Fitting a Minibinder to a Bacterial Nucleotidyltransferase Domain

The surface this binder covers is a patchwork of short stretches of helix, strand and loop, where aspartates lie near exposed phenylalanines and a scattering of lysines and arginines. It belongs to a bacterial nucleotidyltransferase domain-containing protein, and the binder is a helical miniprotein of 88 residues. Every structure and outcome here is computed, with no binding experiment behind it.

Target sequence: MTRRIVAKINPKKIILFGSYAHGKPNKDSDIDLFIIKETTLSSSKRFGLVSDALYPRLIPMDFIIKTPGEIKKRLKGFDPFIKDIMTRGKVLYENK

Starting binder: MSRRRRRRRYERVSDRLRERLVSELRSQYAEVLRIARERGDERILLEADSFRDRVEYIASKPSMSEEEFRREVEEAREAYAEWFRRYQ

The two are predicted to dock like this:
Amino acid sequence: MTRRIVAKINPKKIILFGSYAHGKPNKDSDIDLFIIKETTLSSSKRFGLVSDALYPRLIPMDFIIKTPGEIKKRLKGFDPFIKDIMTRGKVLYENK
Amino acid sequence: MSRRRRRRRYERVSDRLRERLVSELRSQYAEVLRIARERGDERILLEADSFRDRVEYIASKPSMSEEEFRREVEEAREAYAEWFRRYQ
């Protein structure tokens, strides 16, 4: 699964978070991926890009896609949500 | 689209509570956004986006266990309270 995202969109990093990273997932739980990728696309177009890369047979998954610059700006201010993902998440892939 | 989803049907009480709590978190986001616009402050606008991202993440998880959902809501409430004290 991770390899398909990497091959199709060439992200900088993929982080697993949510119940699959540090909770008790059940059969209905989504896999939550935080994807770091340099892009000029809008948020909705970023989601479409990743969804297309995982077609066909989609496992229940959800994505948050941010650029390195967006993350840097948010972590300089108050952002416990992204901070928790970056510190408590499990890195599945990292490029350079 | 009149067909009901199976999970939604057997979780009806949980769905009502979820809607109430998600609505509360959206109100917190709206307040951060209102303050950002009133002050014309780009840093607060970025922080408002953070609250939006969190509530939309929580809202996207109807299959999350009630215990985990309540924990996520509690963490979101605590984040808002901490934010508000820093900007008071």

At the start, the binder's third helix lies across the target's Phe17, Phe78 and Phe81, and its fourth helix also touches Phe78. Between them, a loop offers Lys61 to the target's Asp30, Asp32 and Asp62. Each variant is built from, and compared with, the best design so far.

Variant 1. Problem: Does p.Arg7Ser/p.Trp83Lys improve or worsen predicted binding? Solution: It worsens it greatly. Binder position 7 makes no steady contact either way. Trp83 packs against the target's Phe78, whereas Lys83, in a different pose, touches the target's Asp30 and forms a salt bridge with Asp32. Losing the aromatic contact may free the binder to shift, though the substitutions are not tested separately.

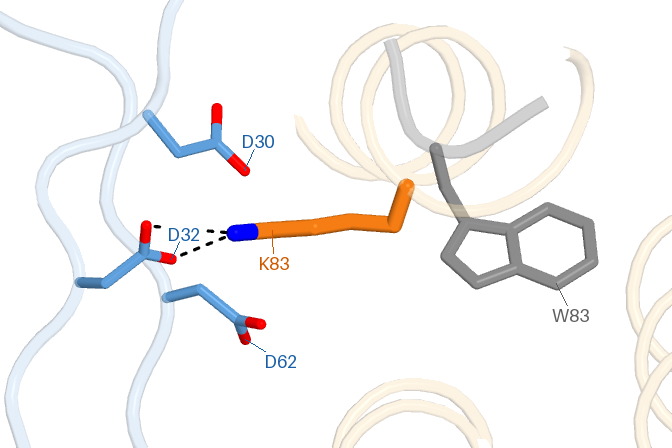
The p.Trp83Lys site by target Asp30, Asp32 and Asp62, with the old binder laid onto the new pose (old side chain gray, new orange, target blue). Here and below, any dashes link polar atoms that lie close in one sampled model; the text counts only contacts that most of the models share.

Variant 2. Problem: What is the call on p.Asp49Gln/p.Arg54Lys: keep, cut or indifferent? Solution: Indifferent; predicted binding is about flat. Binder residue 49 only grazes the target's Arg74 in either form, and Lys54 rests on the target's Phe81 as arginine does, plausibly because both have long hydrocarbon stems. Contacts elsewhere come and go, and the starting design stays.

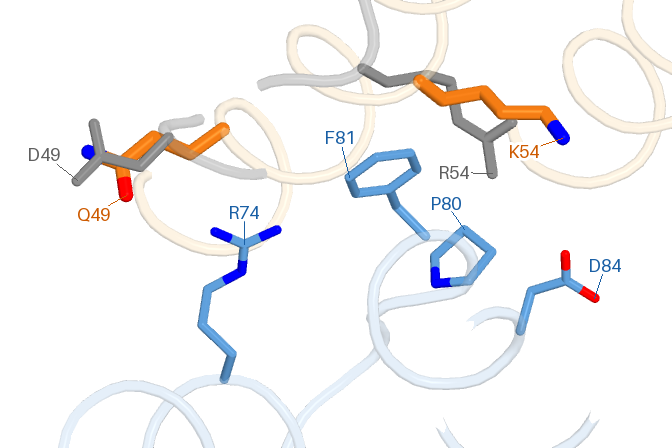
The p.Asp49Gln/p.Arg54Lys sites with target Arg74, Pro80, Phe81 and Asp84.

Variant 3. Problem: With p.Tyr57Trp, is modelled binding tightened or loosened? Solution: Tightened, by the look of it. In the binder's third helix, Tyr57 packs against the target's Phe17, Asp32 and Phe81 and hydrogen bonds to Asp32. Tryptophan preserves all of this and reaches the target's Gly18 too. Its larger ring probably fills the site better while still offering a hydrogen bond donor. Trp57 is carried forward.

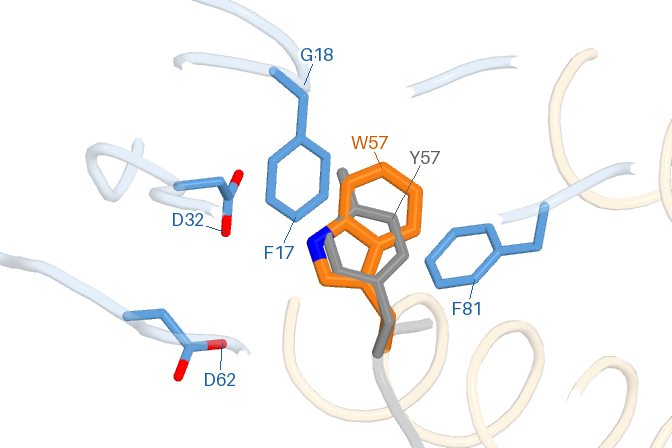
The p.Tyr57Trp site among target Phe17, Gly18, Asp32, Asp62 and Phe81.

Variant 4. Problem: What is the verdict on p.Glu47Pro/p.Glu82Gln: tighter, looser or the same? Solution: Far looser in prediction, with no reliable placement on the target. Both binder glutamates pack against the target's Phe78, and Glu47 also hydrogen bonds to its backbone. Proline cannot reproduce that bond and tends to disrupt helices, making it the likelier culprit, although Gln82 is not cleared.

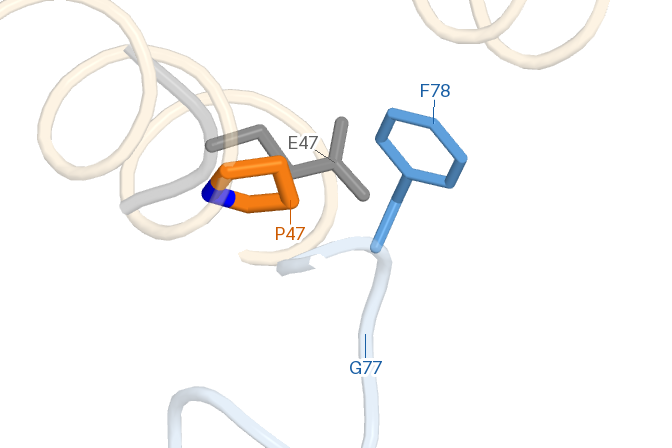
The p.Glu47Pro site overlaid on the earlier pose, beside target Gly77 and Phe78.

Variant 5. Problem: Is p.Trp57His/p.Glu82Leu expected to improve or worsen binding? Solution: To worsen it. Binder residue 82 still touches the target's Phe78. His57 keeps most of tryptophan's neighbours, but loses the target's Gly18 and moves its hydrogen bond from Asp32 to Asp62, whose salt bridge with binder Lys61 disappears. The smaller ring may fit less well, though Leu82 could contribute. Trp57 stays.

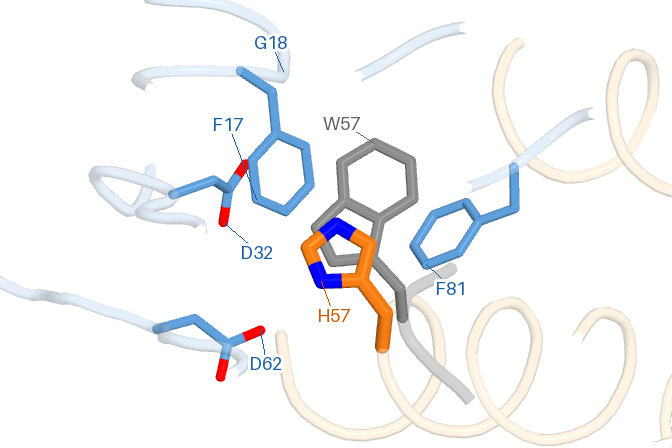
The p.Trp57His site among target Phe17, Gly18, Asp32, Asp62 and Phe81.

Variant 6. Problem: Keep, cut or indifferent for p.Ala79Gly/p.Glu82Asp/p.Trp83Leu? Solution: Cut; predicted binding falls sharply, and no dependable complex emerges. In the binder's fourth helix, Ala79 rests on the target's Pro80, while Glu82 and Trp83 meet its Phe78. Every replacement is smaller, and glycine and aspartate suit helices poorly, so both packing and helix stability may suffer.

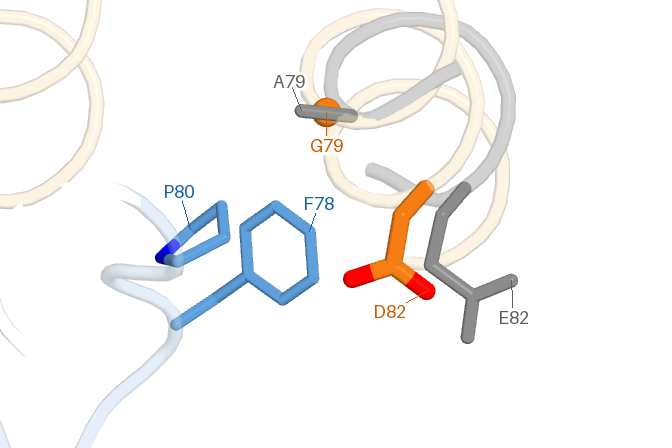
The p.Ala79Gly/p.Glu82Asp sites overlaid on the earlier pose, near target Phe78 and Pro80.

Variant 7. Problem: Does p.Ser50Asp/p.Arg54Met tighten or loosen modelled binding? Solution: It loosens it severely, leaving the docking uncertain. Binder Ser50 hydrogen bonds to the target's Asp79, so an aspartate here would face a like charge. Methionine looks chemically reasonable in place of Arg54 against the target's Phe81. Repulsion is thus the more natural suspect, but the pair cannot establish it.

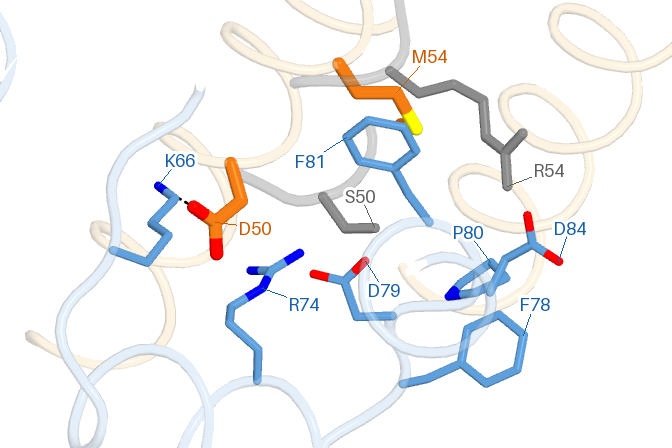
The p.Ser50Asp/p.Arg54Met sites with target Lys66, Arg74, Phe78, Asp79 and Phe81.

Variant 8. Problem: Tighter, looser or the same with p.Leu46Ile/p.Arg54Phe/p.Ser65Leu? Solution: Tighter, as predicted for the set together. Binder Ile46 packs against the target's Lys73, which leucine only brushes. Phe54 replaces arginine's flexible chain with a ring against the target's Phe81, and loop residue Leu65 edges toward its Lys24 and Asn26. Elsewhere, binder Arg12 gains a salt bridge with target Asp28, and binder Tyr80 meets target Phe78 as Glu82 and Arg86 leave it. Better nonpolar packing may explain the gain. All three substitutions are carried forward.

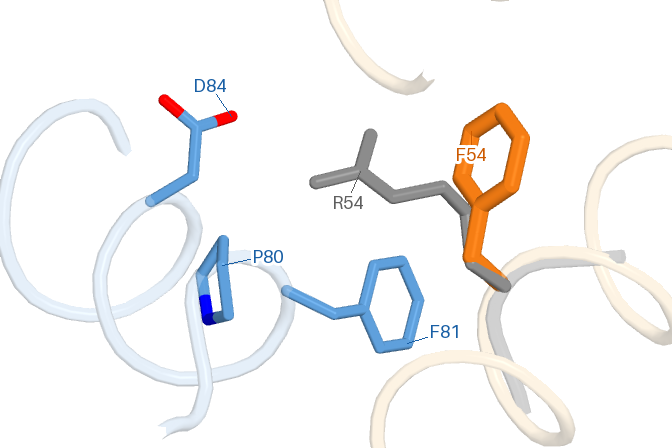
The p.Arg54Phe site beside target Pro80, Phe81 and Asp84.

Variant 9. Problem: Does p.Glu47Asp/p.Ser50Gly make predicted binding better or worse? Solution: Worse. Binder Asp47 still packs on the target's Phe78 and adds a hydrogen bond to its backbone, while Gly50 gives up serine's bond to the target's Asp79. Binder Tyr80 leaves target Phe78 as other fourth-helix residues move onto it. These mixed changes do not reveal which substitution costs more, and the pair is dropped.

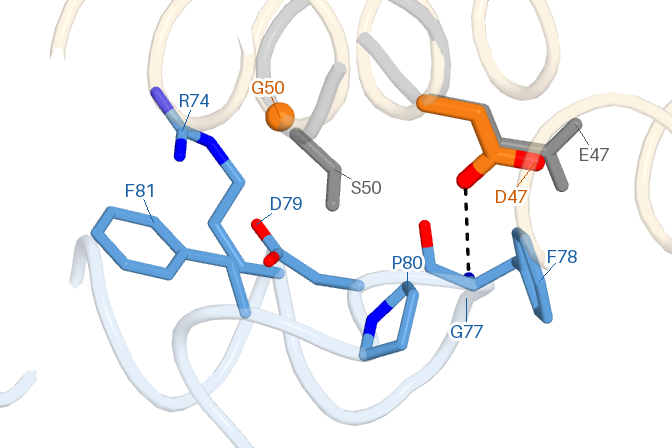
The p.Glu47Asp/p.Ser50Gly sites with target Arg74, Phe78, Asp79 and Phe81.

Variant 10. Problem: What is the call on p.Ile44Leu/p.Glu47Asp/p.Ser63Arg: keep, cut or indifferent? Solution: Cut; computed binding weakens. Binder position 44 stays off the interface. Arg63 gains a salt bridge with the target's Asp30 but loses serine's hydrogen bond to the backbone of Asp28. Asp47 again bonds to the backbone of target Phe78, and binder Tyr80 again loses that ring, this time along with target Pro80. The recurrence suggests that shortening residue 47 disturbs nearby packing.

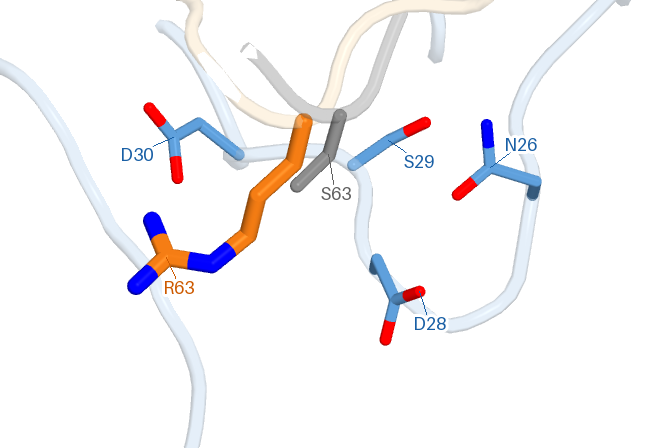
The p.Ser63Arg site beside target Asn26, Asp28, Ser29 and Asp30.

Variant 11. Problem: With p.Ser50Gly/p.Phe84Leu, is predicted binding tightened or loosened? Solution: Tightened, it seems. Binder Gly50 again forfeits the hydrogen bond and only skims the target's Arg74 and Asp79, while binder residue 84 has no steady target contact before or after. An unfavorable approach of binder Arg52 to target Lys66 disappears, but some favorable contacts go too, so the contacts do not really explain the gain. Both substitutions are carried forward, and Gly50's presence here casts further suspicion on Asp47 in variant 9.

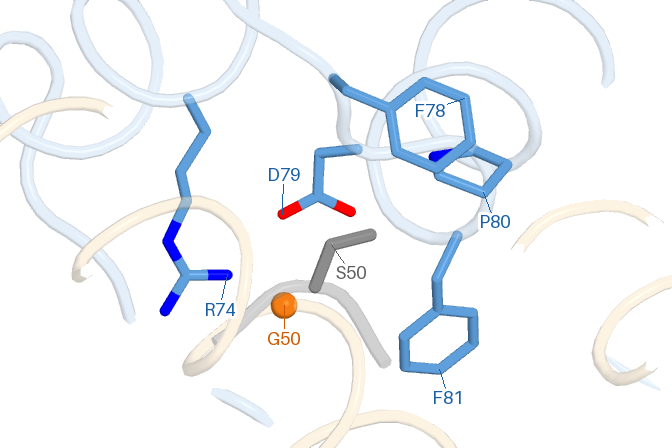
The p.Ser50Gly site with target Arg74, Phe78, Asp79, Pro80 and Phe81.

Variant 12. Problem: Is the verdict on p.Phe54Gln/p.Ala79Leu tighter, looser or the same? Solution: Much looser, the prediction says. Binder Gln54 still meets the target's Phe81, but without an aromatic face. Binder Leu79 presses on the target's Pro80, which alanine only grazes, while binder Tyr80 loses both that proline and target Phe78. The leucine may crowd out its neighbour, the lost ring may matter, or both. Neither substitution is kept.

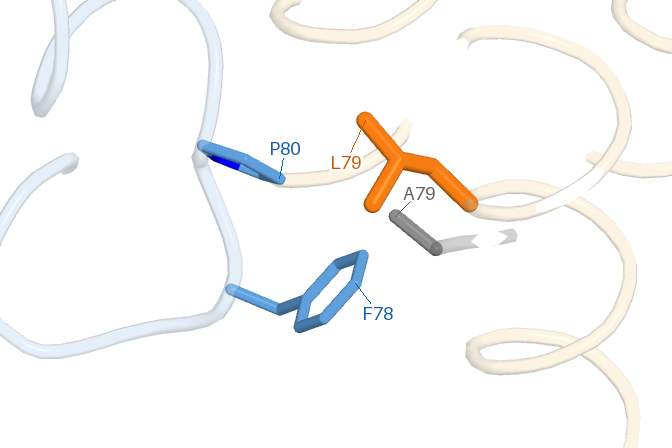
The p.Ala79Leu site next to target Phe78 and Pro80.

Variant 13. Problem: Does p.Glu68Tyr improve or worsen computed binding? Solution: It worsens it drastically, and the binder finds no convincing position. Glu68, in the binder's fourth helix, packs against and hydrogen bonds to the target's Ser19. A carboxylate is a good acceptor for serine's hydroxyl, and a bulky, neutral ring probably cannot match its fit. With nothing else changed, the loss belongs to this substitution.

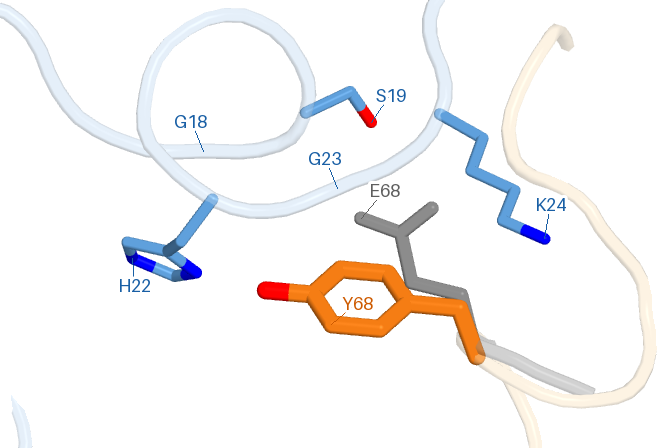
The p.Glu68Tyr site overlaid on the earlier pose, near target Gly18, Ser19, His22 and Lys24.

Variant 14. Problem: Keep, cut or indifferent for p.Glu19Arg/p.Glu56Asn/p.Glu67Ala? Solution: Indifferent; expected binding hardly moves. These binder positions, in the second, third and fourth helices, make no steady contact with the target in either form. That probably explains why so large a shift in charge is tolerated. The best design so far is unchanged.

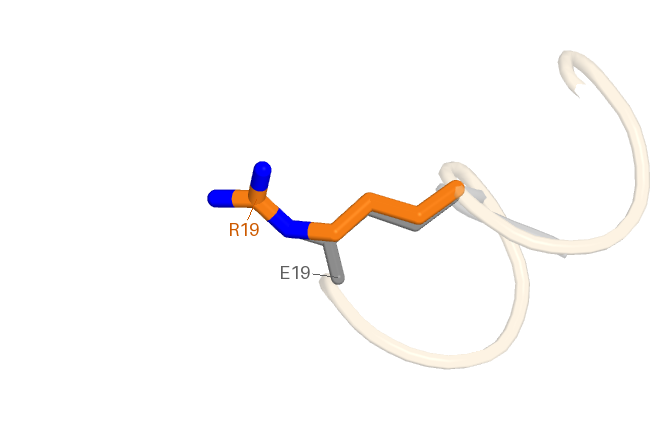
The p.Glu19Arg site, with no target residue close enough to be drawn.

Variant 15. Problem: Does p.Glu47Ala/p.Met64Leu/p.Glu68Lys tighten or loosen predicted binding? Solution: It loosens it greatly. Binder Ala47 still touches the target's Phe78 but loses the backbone hydrogen bond and the contact with Gly77. Binder Leu64 loses methionine's faint contact with target Ser19, and Lys68 abandons that serine, merely brushing the target's like-charged Lys24. Salt bridges to target Asp28 and Asp62 also vanish. The blame cannot be divided, but the result fits a need for Glu68.

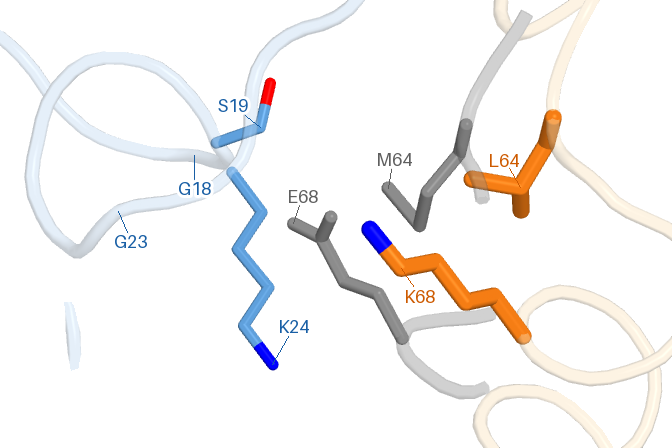
The p.Met64Leu/p.Glu68Lys sites with target Gly18, Ser19, Gly23 and Lys24.

Variant 16. Problem: Tighter, looser or the same with p.Gly50Glu? Solution: Far looser in the model, which gives no trustworthy arrangement. Binder Gly50 lies just within reach of the target's Arg74 and Asp79. Glutamate might seem a partner for the arginine, but it brings bulk and negative charge toward the aspartate. Crowding or repulsion would fit both this result and Asp50 in variant 7.

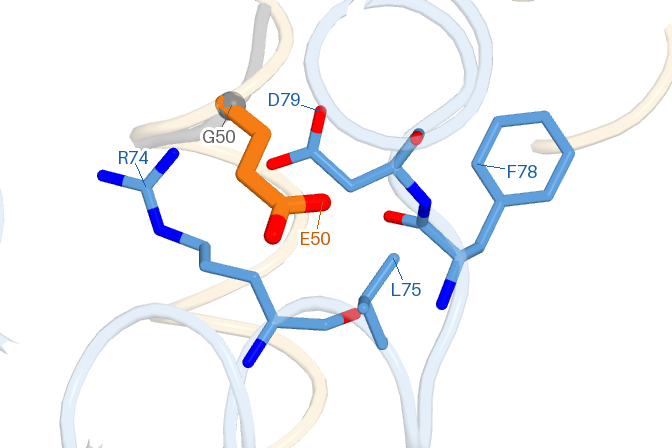
The p.Gly50Glu site overlaid on the earlier pose, by target Arg74, Leu75, Phe78 and Asp79.

Variant 17. Problem: Is p.Ile46Thr/p.Asp53Ala/p.Glu68His predicted to improve or worsen binding? Solution: To worsen it heavily, with no credible docking. Binder Ile46 packs on the target's Lys73 and Arg74, Asp53 forms salt bridges with its Lys66 and Arg74, and Glu68 holds its Ser19. The replacements shrink a nonpolar contact and remove acidic partners all at once, so any of them could be responsible.

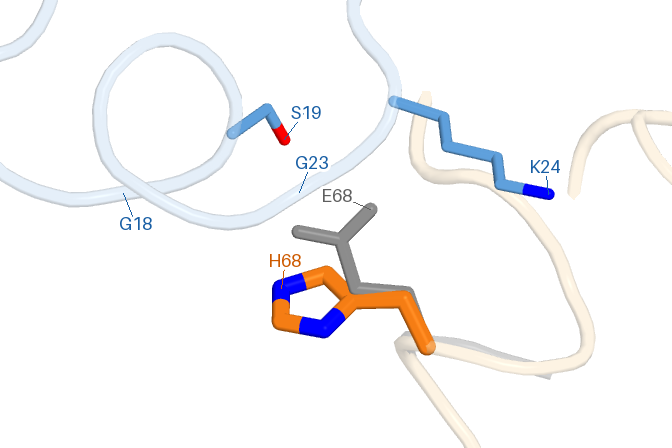
The p.Glu68His site overlaid on the earlier pose, near target Gly18, Ser19, Gly23 and Lys24.

The best design overall is variant 11, carrying p.Leu46Ile/p.Ser50Gly/p.Arg54Phe/p.Tyr57Trp/p.Ser65Leu/p.Phe84Leu. It is predicted to bind far better than the starting design, and its modelled interface is confident.

Final binder: MSRRRRRRRYERVSDRLRERLVSELRSQYAEVLRIARERGDERILIEADGFRDFVEWIASKPSMLEEEFRREVEEAREAYAEWLRRYQ

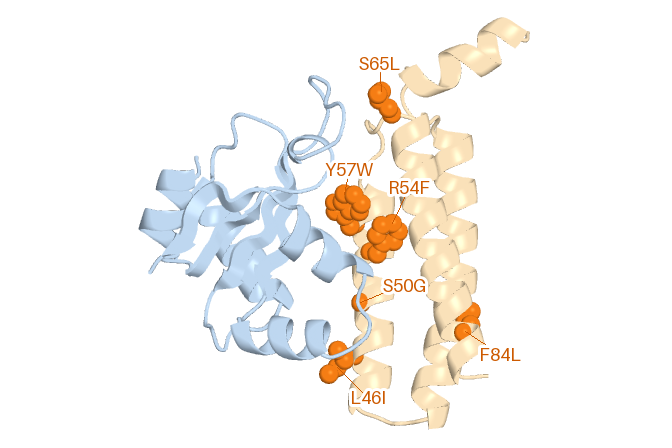
The whole final complex, with the target pale blue, the binder pale orange and side chains that differ from the start as orange spheres.

So what does this target want? The predictions favor a large aromatic with a hydrogen bond donor at binder position 57, set among the target's Phe17, Asp32 and Phe81. Tryptophan here is the only gain traced to a single substitution. Around it, the favored design places binder Phe54 against target Phe81, binder Tyr80 and Trp83 against target Phe78, and binder Ile46 and Leu65 against the stems of basic side chains, though their individual contributions are unresolved.

Polar partners frame that packing. The predictions favor glutamate at binder position 68 for the target's Ser19 and at 47 for the backbone of its Phe78. The best design also retains binder Asp53 for target Lys66 and Arg74, binder Lys61 for target Asp30, Asp32 and Asp62, and binder Arg12 and Ser63 for target Asp28, although none is tested alone.

Binder position 50 appears to need a small, uncharged residue, and acids there are best avoided. The predictions also argue against tyrosine at 68 and, less firmly because other substitutions come along, against lysine or histidine at 68, shortening Glu47, or replacing Trp83 or Ala79 in the binder. Its positions 19, 56 and 67 appear to leave room for change.